Side chains at the interface between a minibinder and a DsrH-like protein

The target was a DsrH-like protein from an unclassified Methanothrix, and the sequence used may represent a single domain of it.

Target sequence: MEQDRQLHSDAKGPRVDVFLLTKPPFSERARFCMRLISLSENAVLYLAGDGVYMLLEEALEDLPLNRIVACQEDLEARGVQAKDKTVVLVDFYERLVDDAMNEENKLYAF

The starting design was a helical minibinder of 71 residues: SKEEFAALTEILRAIVRNPDSKTGKELIEGAMKMNERDKEEGKISDEEFESVKEKLKKFELLIEILKANNQ

Here is the predicted structure of the unmutated complex.
Amino acid sequence: MEQDRQLHSDAKGPRVDVFLLTKPPFSERARFCMRLISLSENAVLYLAGDGVYMLLEEALEDLPLNRIVACQEDLEARGVQAKDKTVVLVDFYERLVDDAMNEENKLYAF
Amino acid sequence: SKEEFAALTEILRAIVRNPDSKTGKELIEGAMKMNERDKEEGKISDEEFESVKEKLKKFELLIEILKANNQ
């Protein structure tokens, strides 16, 4: 029965570290956030407010991120263009709640 | 429920956009009162009540974290 292997795999579902960054690049909070991401095995970065300016930083490309998610409203307000692999969301807060309220995930806010 | 999800989303947006404002805290207080009323009226189980309460407490902590980051 091949279904048993898939069920066994799902029982080990990956935990995700959810990083919410609201402060601009090179702030102490942003630097601390980036350091914690580099230690995470499964990291997703949510960018809101001044955190969207992080998309202008080359150092972001070196981080071990599964995904980068940015708030469309905050990008537009600041004139920041998303990079090719950034997920830009109108429903940013809906997605963030879904990830943050999953009890298997950890939320880190900056 | 869909109403719970929408309320939590509104609270989170308020907190993230302006953690120093009273808005997030006031929304949480209102949601806690509604959760208590829903339990008293039998509209939700004890388990549902505790689950929502824990989520609202997490958001209270989130406010303090984000406010501290503004220091």

The site on the target centred on a helix bearing Tyr93, Leu96, Val97 and Met101, a largely hydrophobic surface accompanied by the acidic Glu94 and Asp98. The target also offered an acidic pair, Glu73 and Asp74, the nonpolar strand residues Leu107, Ala109 and Phe110, and the basic Lys23 and Arg29. The binder laid its first helix against target Tyr93, Val97 and the acidic pair, while its third helix ran from target Met101 across the strand to the basic residues.

All structures and binding effects described here were computed by a predictive model, not measured at the bench. Each round altered the parent sequence, meaning the best design up to that point, and was judged against it.

Round 1 made two substitutions in the binder's first helix, T9V and L12I. Thr9 had rested against target Tyr93 and Glu94, and Leu12 against target Leu96 and Val97. Predicted affinity was higher, and the variant became the parent sequence. Both positions kept their partners, with Val9 adding target Val97 and Ile12 adding target Tyr93, although binder Leu62 eased away from target Leu107. Valine has threonine's shape with a methyl in place of the hydroxyl, which probably suited this nonpolar patch, but neither substitution was tested alone.

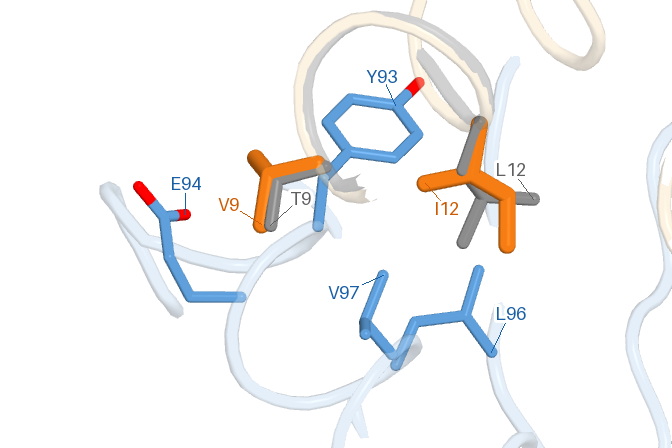
T9V and L12I beside target Tyr93, Glu94, Leu96 and Val97, with old side chains in gray, new ones in orange and target residues in blue. Here and below, any dashes link polar atoms that lie close in one sampled model; the description keeps to bonds found in a majority of the models.

Round 2 combined F5L with R17L. Binder Phe5 had lain across target Glu94, Val97 and Asp98, while Arg17 had formed salt bridges with target Glu73 and Asp74. The pair was predicted to weaken binding greatly and was dropped. Leu5 reached only target Val97, and Leu17 found no lasting partner. The helix had given up a broad aromatic contact at one end and charge pairing at the other, and either loss could have mattered.

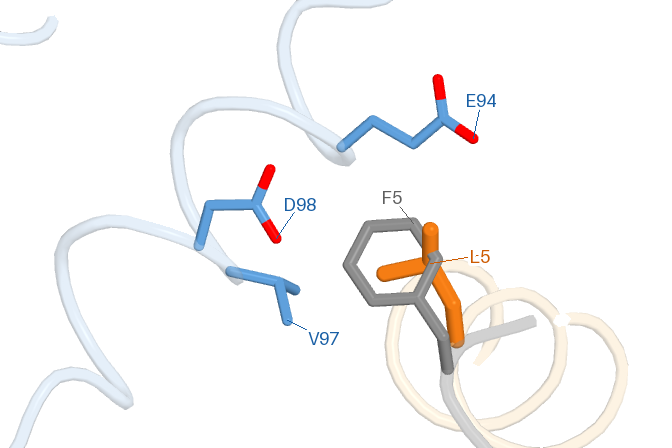
F5L with target Glu94, Val97 and Asp98.

Round 3 tested L66A in the third helix, where Leu66 had sat against target Ala109. Predicted affinity was far lower, so leucine stayed. The variant could not be placed on the target with confidence. Because the target's alanine projects so little, the binder probably needed a longer side chain to close the gap between helix and strand.

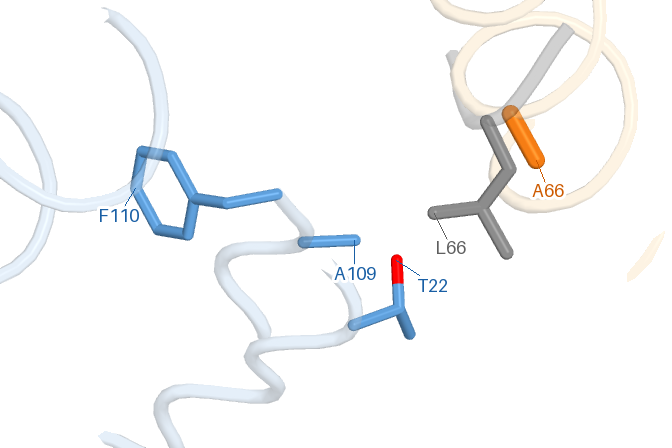
L66A, overlaid on the parent's pose, with target Thr22, Ala109 and Phe110.

Round 4 introduced S51M and L62F, also in the third helix. Ser51 had made no consistent contact, and Leu62 had only grazed target Leu107 and Ala109. Binding was predicted to be much weaker, and neither was kept. Met51 stayed off the target, whereas Phe62 settled against target Leu20, Leu107 and Ala109. Further contacts appeared elsewhere, but binder Ile12 lost target Leu96 and binder Arg17 lost its salt bridge to target Asp74. The ring may have made room for itself by shifting the binder at the first helix's expense.

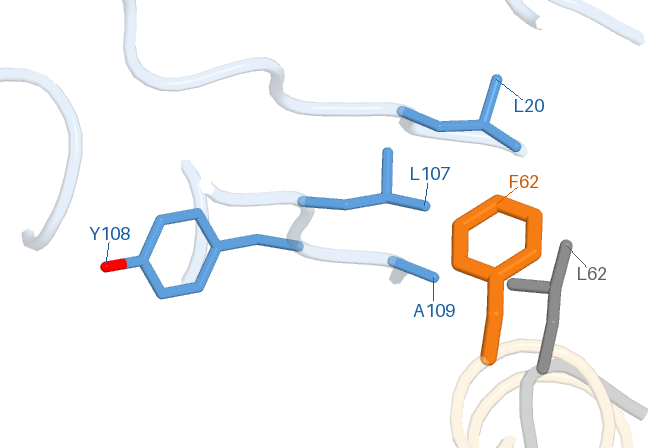
L62F among target Leu20, Leu107, Tyr108 and Ala109.

Round 5 made the single substitution F59L, at a third-helix position that had pressed against target Met101. It was predicted to strengthen binding and joined T9V and L12I in the parent sequence. Leu59 still met target Met101, and neighbouring Lys58 gained a hydrogen bond to the backbone of target Ala100. A smaller hydrophobic side chain may have let the helix seat more comfortably. The same hydrogen bond had appeared in round 4, however, so it was no guarantee of improvement.

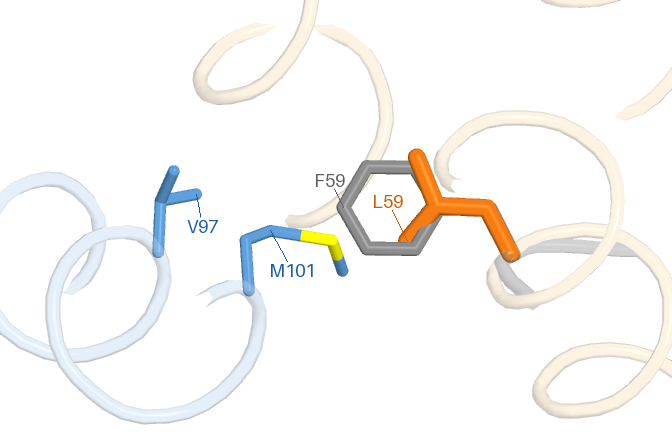
F59L next to target Val97 and Met101.

Round 6 tried K58Y. Besides bonding to the backbone of target Ala100, Lys58 had leaned on target Met101. Predicted affinity was lower, and lysine was retained. Tyr58 kept the methionine contact, touched target Leu107 and hydrogen-bonded to that residue's backbone instead. A flexible, charged side chain may have fitted here better than a rigid ring, though the contacts alone did not explain the difference.

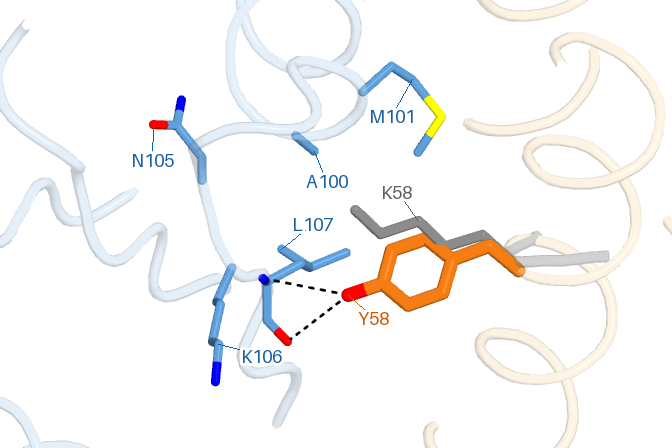
K58Y with target Ala100, Met101, Asn105, Lys106 and Leu107.

Round 7 paired E54L with L62Y. Binder Glu54 had no regular partner on the target, and Leu62 lay just within reach of target Leu107 and Ala109. Together they were predicted to weaken binding sharply, leaving the parent sequence unchanged. Leu54 did not engage the target, and Tyr62 packed against target Leu107. This second aromatic at position 62 again suggested limited room, although each had come with another substitution.

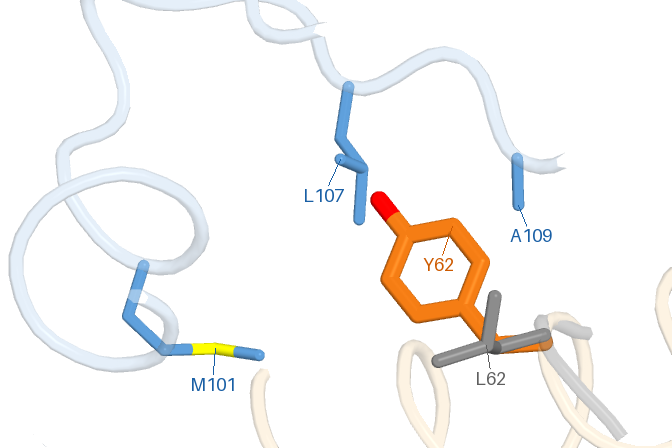
L62Y near target Met101, Leu107 and Ala109.

Round 8 brought F5W and V9S to the first helix. Phe5 had covered target Glu94, Val97 and Asp98, and Val9 had touched target Tyr93, Glu94 and Val97. The variant had lower predicted affinity and was set aside. Trp5 and Ser9 each retained only target Glu94, so both had let go of target Val97. Serine was probably too small and polar for the patch, and tryptophan's extra bulk brought no extra coverage.

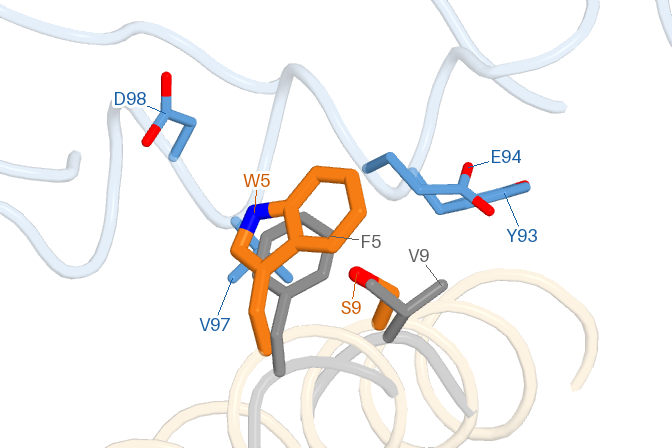
F5W and V9S facing target Tyr93, Glu94, Val97 and Asp98.

Round 9 changed both ends of the binder with F5N and N69R. Phe5 had spanned target Glu94, Val97 and Asp98, while Asn69 had nestled against target Arg29 and Phe110. These substitutions were predicted to weaken binding and were not adopted. Asn5 merely brushed target Val97 and Asp98, and Arg69 scarcely met target Lys23 and Arg29. Losing the ring and placing a positive charge near two basic residues were both plausible costs.

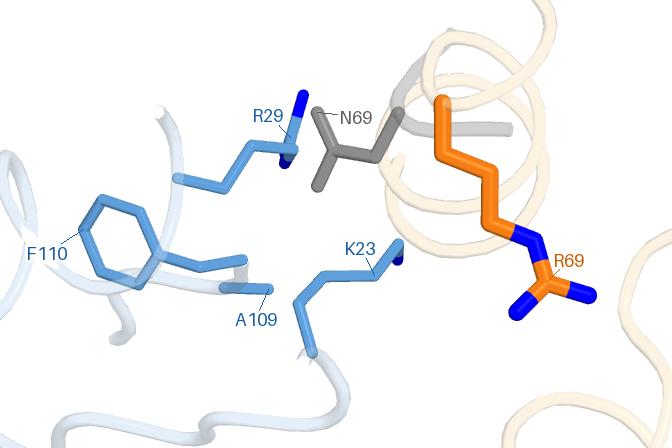
N69R with target Lys23, Arg29, Ala109 and Phe110.

Round 10 tested V9R with R17Q. Val9 had fitted among target Tyr93, Glu94 and Val97, and Arg17 had paired with target Glu73 and Asp74. Predicted affinity fell steeply, and the parent sequence stood. No reliable bound arrangement emerged. Despite the target's nearby glutamate, arginine may have been too large for valine's place, while neutral glutamine could not have replaced the salt bridges.

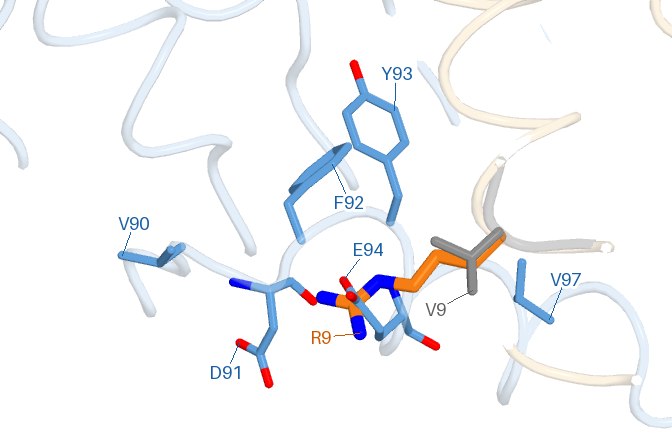
V9R, superimposed on the parent's pose, near target residues including Tyr93, Glu94 and Val97.

Round 11 combined R13L and L62Q. Binder Arg13 had formed a salt bridge with target Glu73 while lying against target Tyr93, and Leu62 had skimmed target Leu107 and Ala109. Much weaker binding was predicted, so both were discarded. The binder's position on the target became uncertain. Removing the salt bridge was one likely cause, and bringing a polar amide up to a nonpolar strand was another.

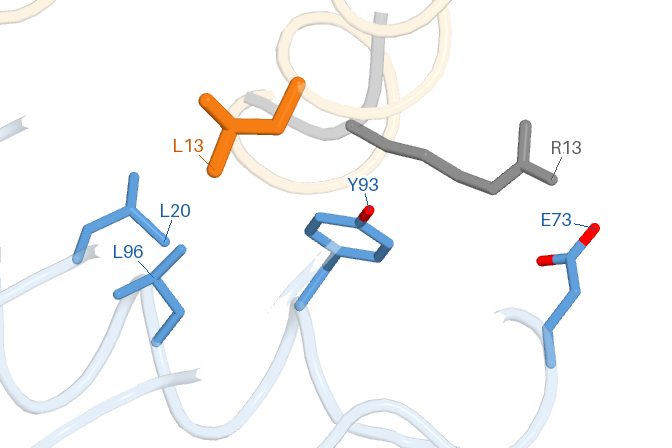
R13L, placed in the parent's pose, with target Leu20, Glu73, Tyr93 and Leu96.

Round 12 made I12W alone, where Ile12 had contacted target Tyr93, Leu96 and Val97. Predicted affinity was lower, and isoleucine remained. Trp12 left target Tyr93 and extended to target Ala100, Met101 and Leu107. Meanwhile binder Lys58 and Leu59 lost target Met101, and binder Leu66 lost target Ala109. The large ring seemed to have displaced the third helix, showing how one residue can gain contacts while the interface as a whole suffers.

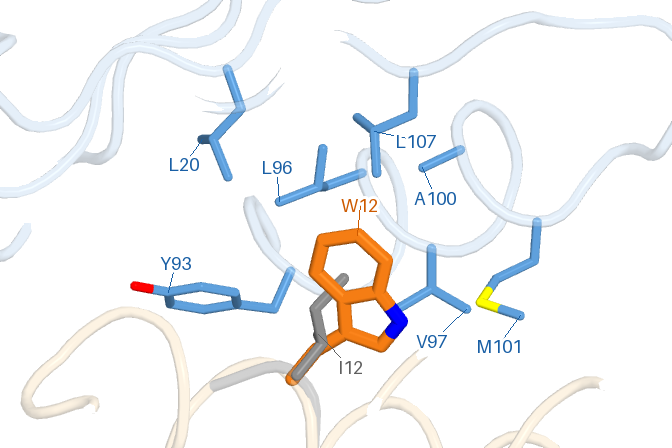
I12W amid target Leu20, Tyr93, Leu96, Val97, Ala100, Met101 and Leu107.

Round 13 joined V9M to L66F. Val9 had adjoined target Tyr93, Glu94 and Val97, and Leu66 had covered target Ala109. The combination was predicted to weaken binding severely and was not carried forward. It gave no trustworthy pose from which to read contacts. Both replacements were hydrophobic but larger, so crowding at one or both positions was a reasonable inference.

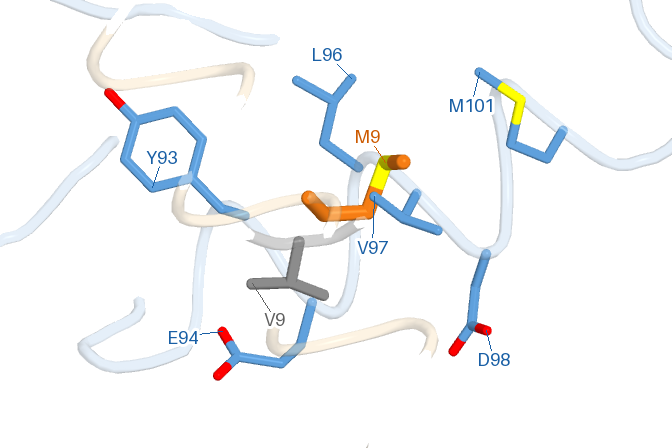
V9M, overlaid on the parent's pose, with target Tyr93, Glu94, Leu96, Val97, Asp98 and Met101.

Round 14 made R13E together with L59F, which restored the starting phenylalanine. Arg13 had engaged target Glu73 and Tyr93, and Leu59 had touched target Met101. Predicted affinity was lower, and the parent sequence was kept. Glu13 still lay against target Tyr93 but put a negative charge close to target Glu73. Phe59 held on to target Met101, yet binder Lys58 lost both target Ala100 and Met101, and binder Leu8 lost target Val97. Charge repulsion and the reversal of round 5 probably both contributed.

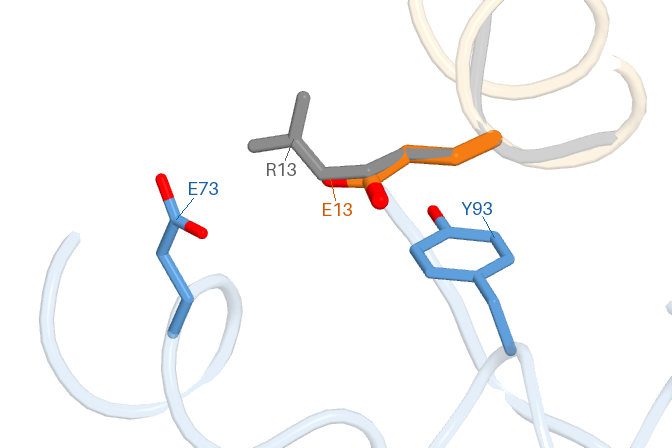
R13E beside target Glu73 and Tyr93.

Round 15 tried L8M in the first helix, where Leu8 had rested on target Val97. Predicted affinity was essentially unchanged, and the parent sequence kept its leucine. Met8 made the same contact, suggesting that either of these fairly long nonpolar side chains could do the job.

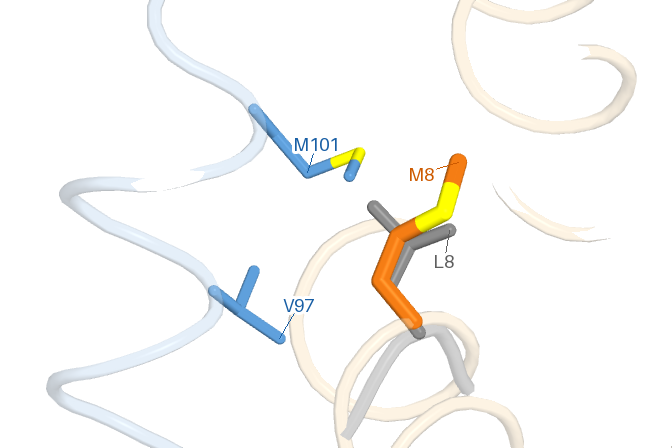
L8M with target Val97 and Met101.

Round 16 applied L66G to the leucine that had lain over target Ala109. Predicted affinity was far lower, and the substitution was rejected. Gly66 had no persistent contact with the target. Glycine lacks a side chain and tends to destabilise helices, but since helix-friendly alanine had also fared badly, lost packing was the likelier shared explanation.

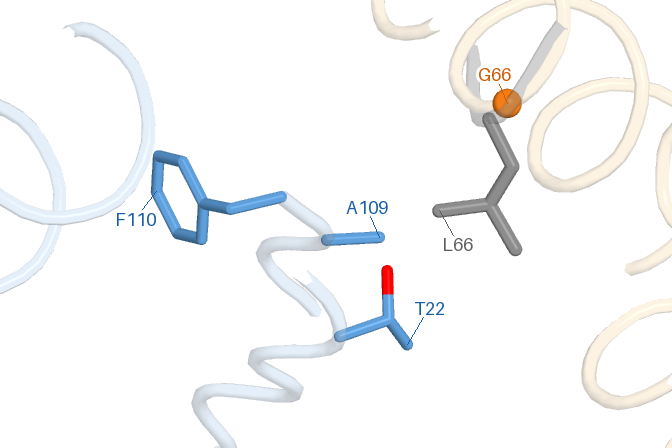
L66G opposite target Thr22, Ala109 and Phe110.

Round 17 paired L8V with I65L. Binder Leu8 had met target Val97, and Ile65 had met target Ala109. The pair was predicted to weaken binding and was left behind. Val8 still reached target Val97, while Leu65 kept only a glancing contact with target Ala109. Altered branching at position 65 may have loosened the fit, although the shorter valine at position 8 could also have played a part.

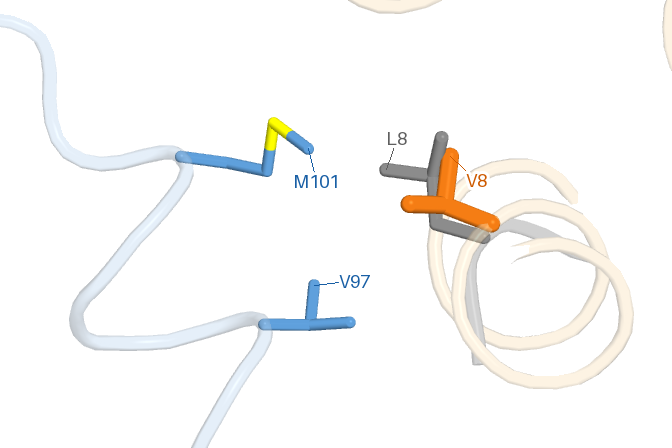
L8V alongside target Val97 and Met101.

Round 18 tested L59K, replacing the leucine that had packed against target Met101. Binding was predicted to weaken greatly, so Leu59 stayed. The complex could not be modelled with confidence. Phenylalanine and leucine had both maintained the methionine contact, which suggested that this position needed a nonpolar side chain and could not afford to bury a charge.

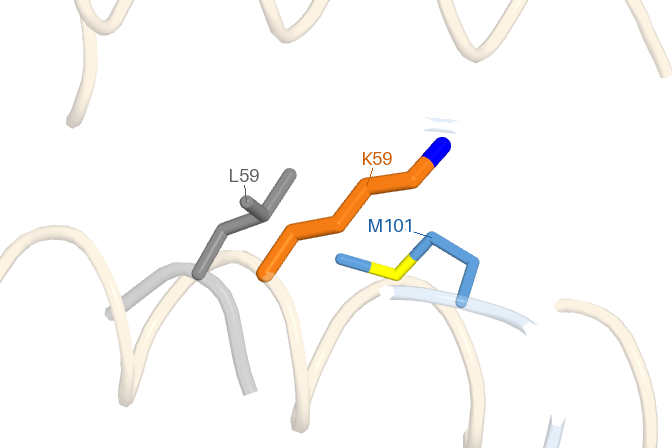
L59K, superimposed on the parent's pose, with target Met101.

Round 19 combined I12N and K58F. Ile12 had sat among target Tyr93, Leu96 and Val97, while Lys58 had bonded to the backbone of target Ala100 and touched target Met101. Predicted affinity was much lower, and neither substitution was kept. No dependable pose was found. Asparagine probably put a polar group into the hydrophobic centre of the interface, and phenylalanine's side chain could not have supplied lysine's hydrogen bond.

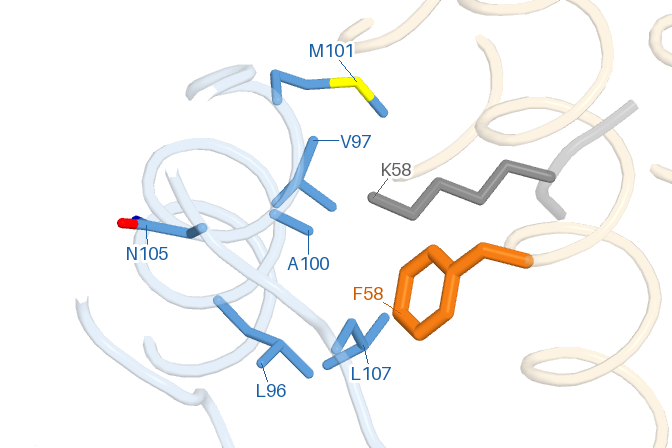
K58F with target Leu96, Val97, Ala100, Met101, Asn105 and Leu107.

The best design overall was the parent sequence established in round 5, carrying T9V, L12I and F59L. Its predicted affinity was far higher than that of the starting design, and its interface was modelled with confidence.

Final sequence: SKEEFAALVEIIRAIVRNPDSKTGKELIEGAMKMNERDKEEGKISDEEFESVKEKLKKLELLIEILKANNQ

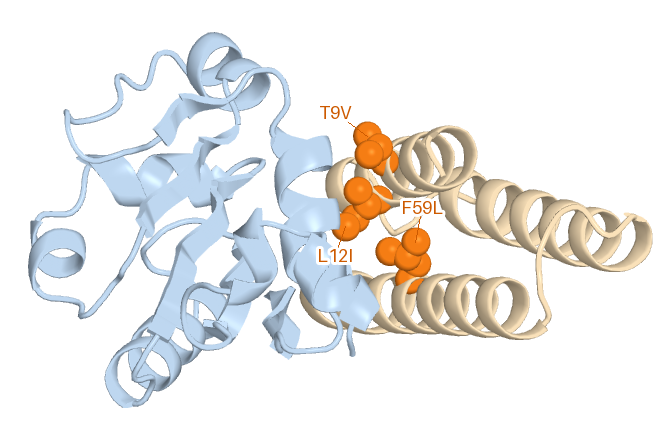
The whole final complex, with the target in pale blue, the binder in pale orange and side chains that differ from the start as orange spheres.

Against this target, the predictions favored closely fitted hydrophobic side chains over the helix bearing Tyr93, Leu96, Val97 and Met101. On the binder, that meant phenylalanine at position 5, leucine or methionine at 8, the compact, branched Val9 and Ile12, and leucine in preference to phenylalanine or lysine at 59. Over target Ala109 they favored binder Ile65 and Leu66, with single substitutions showing that alanine or glycine could not stand in for the latter.

Around this core, the predictions favored binder Arg13 and Arg17 facing the target's acidic pair, Glu73 and Asp74, though these arginines were only ever changed alongside other residues. Binder Lys58 supplied a hydrogen bond to the backbone of target Ala100, and the binder's neutral Asn69 and Asn70 met target Arg29 and Lys23. The changes to avoid, as far as the models showed, were polar or charged groups in the hydrophobic centre, like charges facing each other, and bulky rings at binder positions 12, 58 and probably 62, where new local contacts came with lower predicted affinity.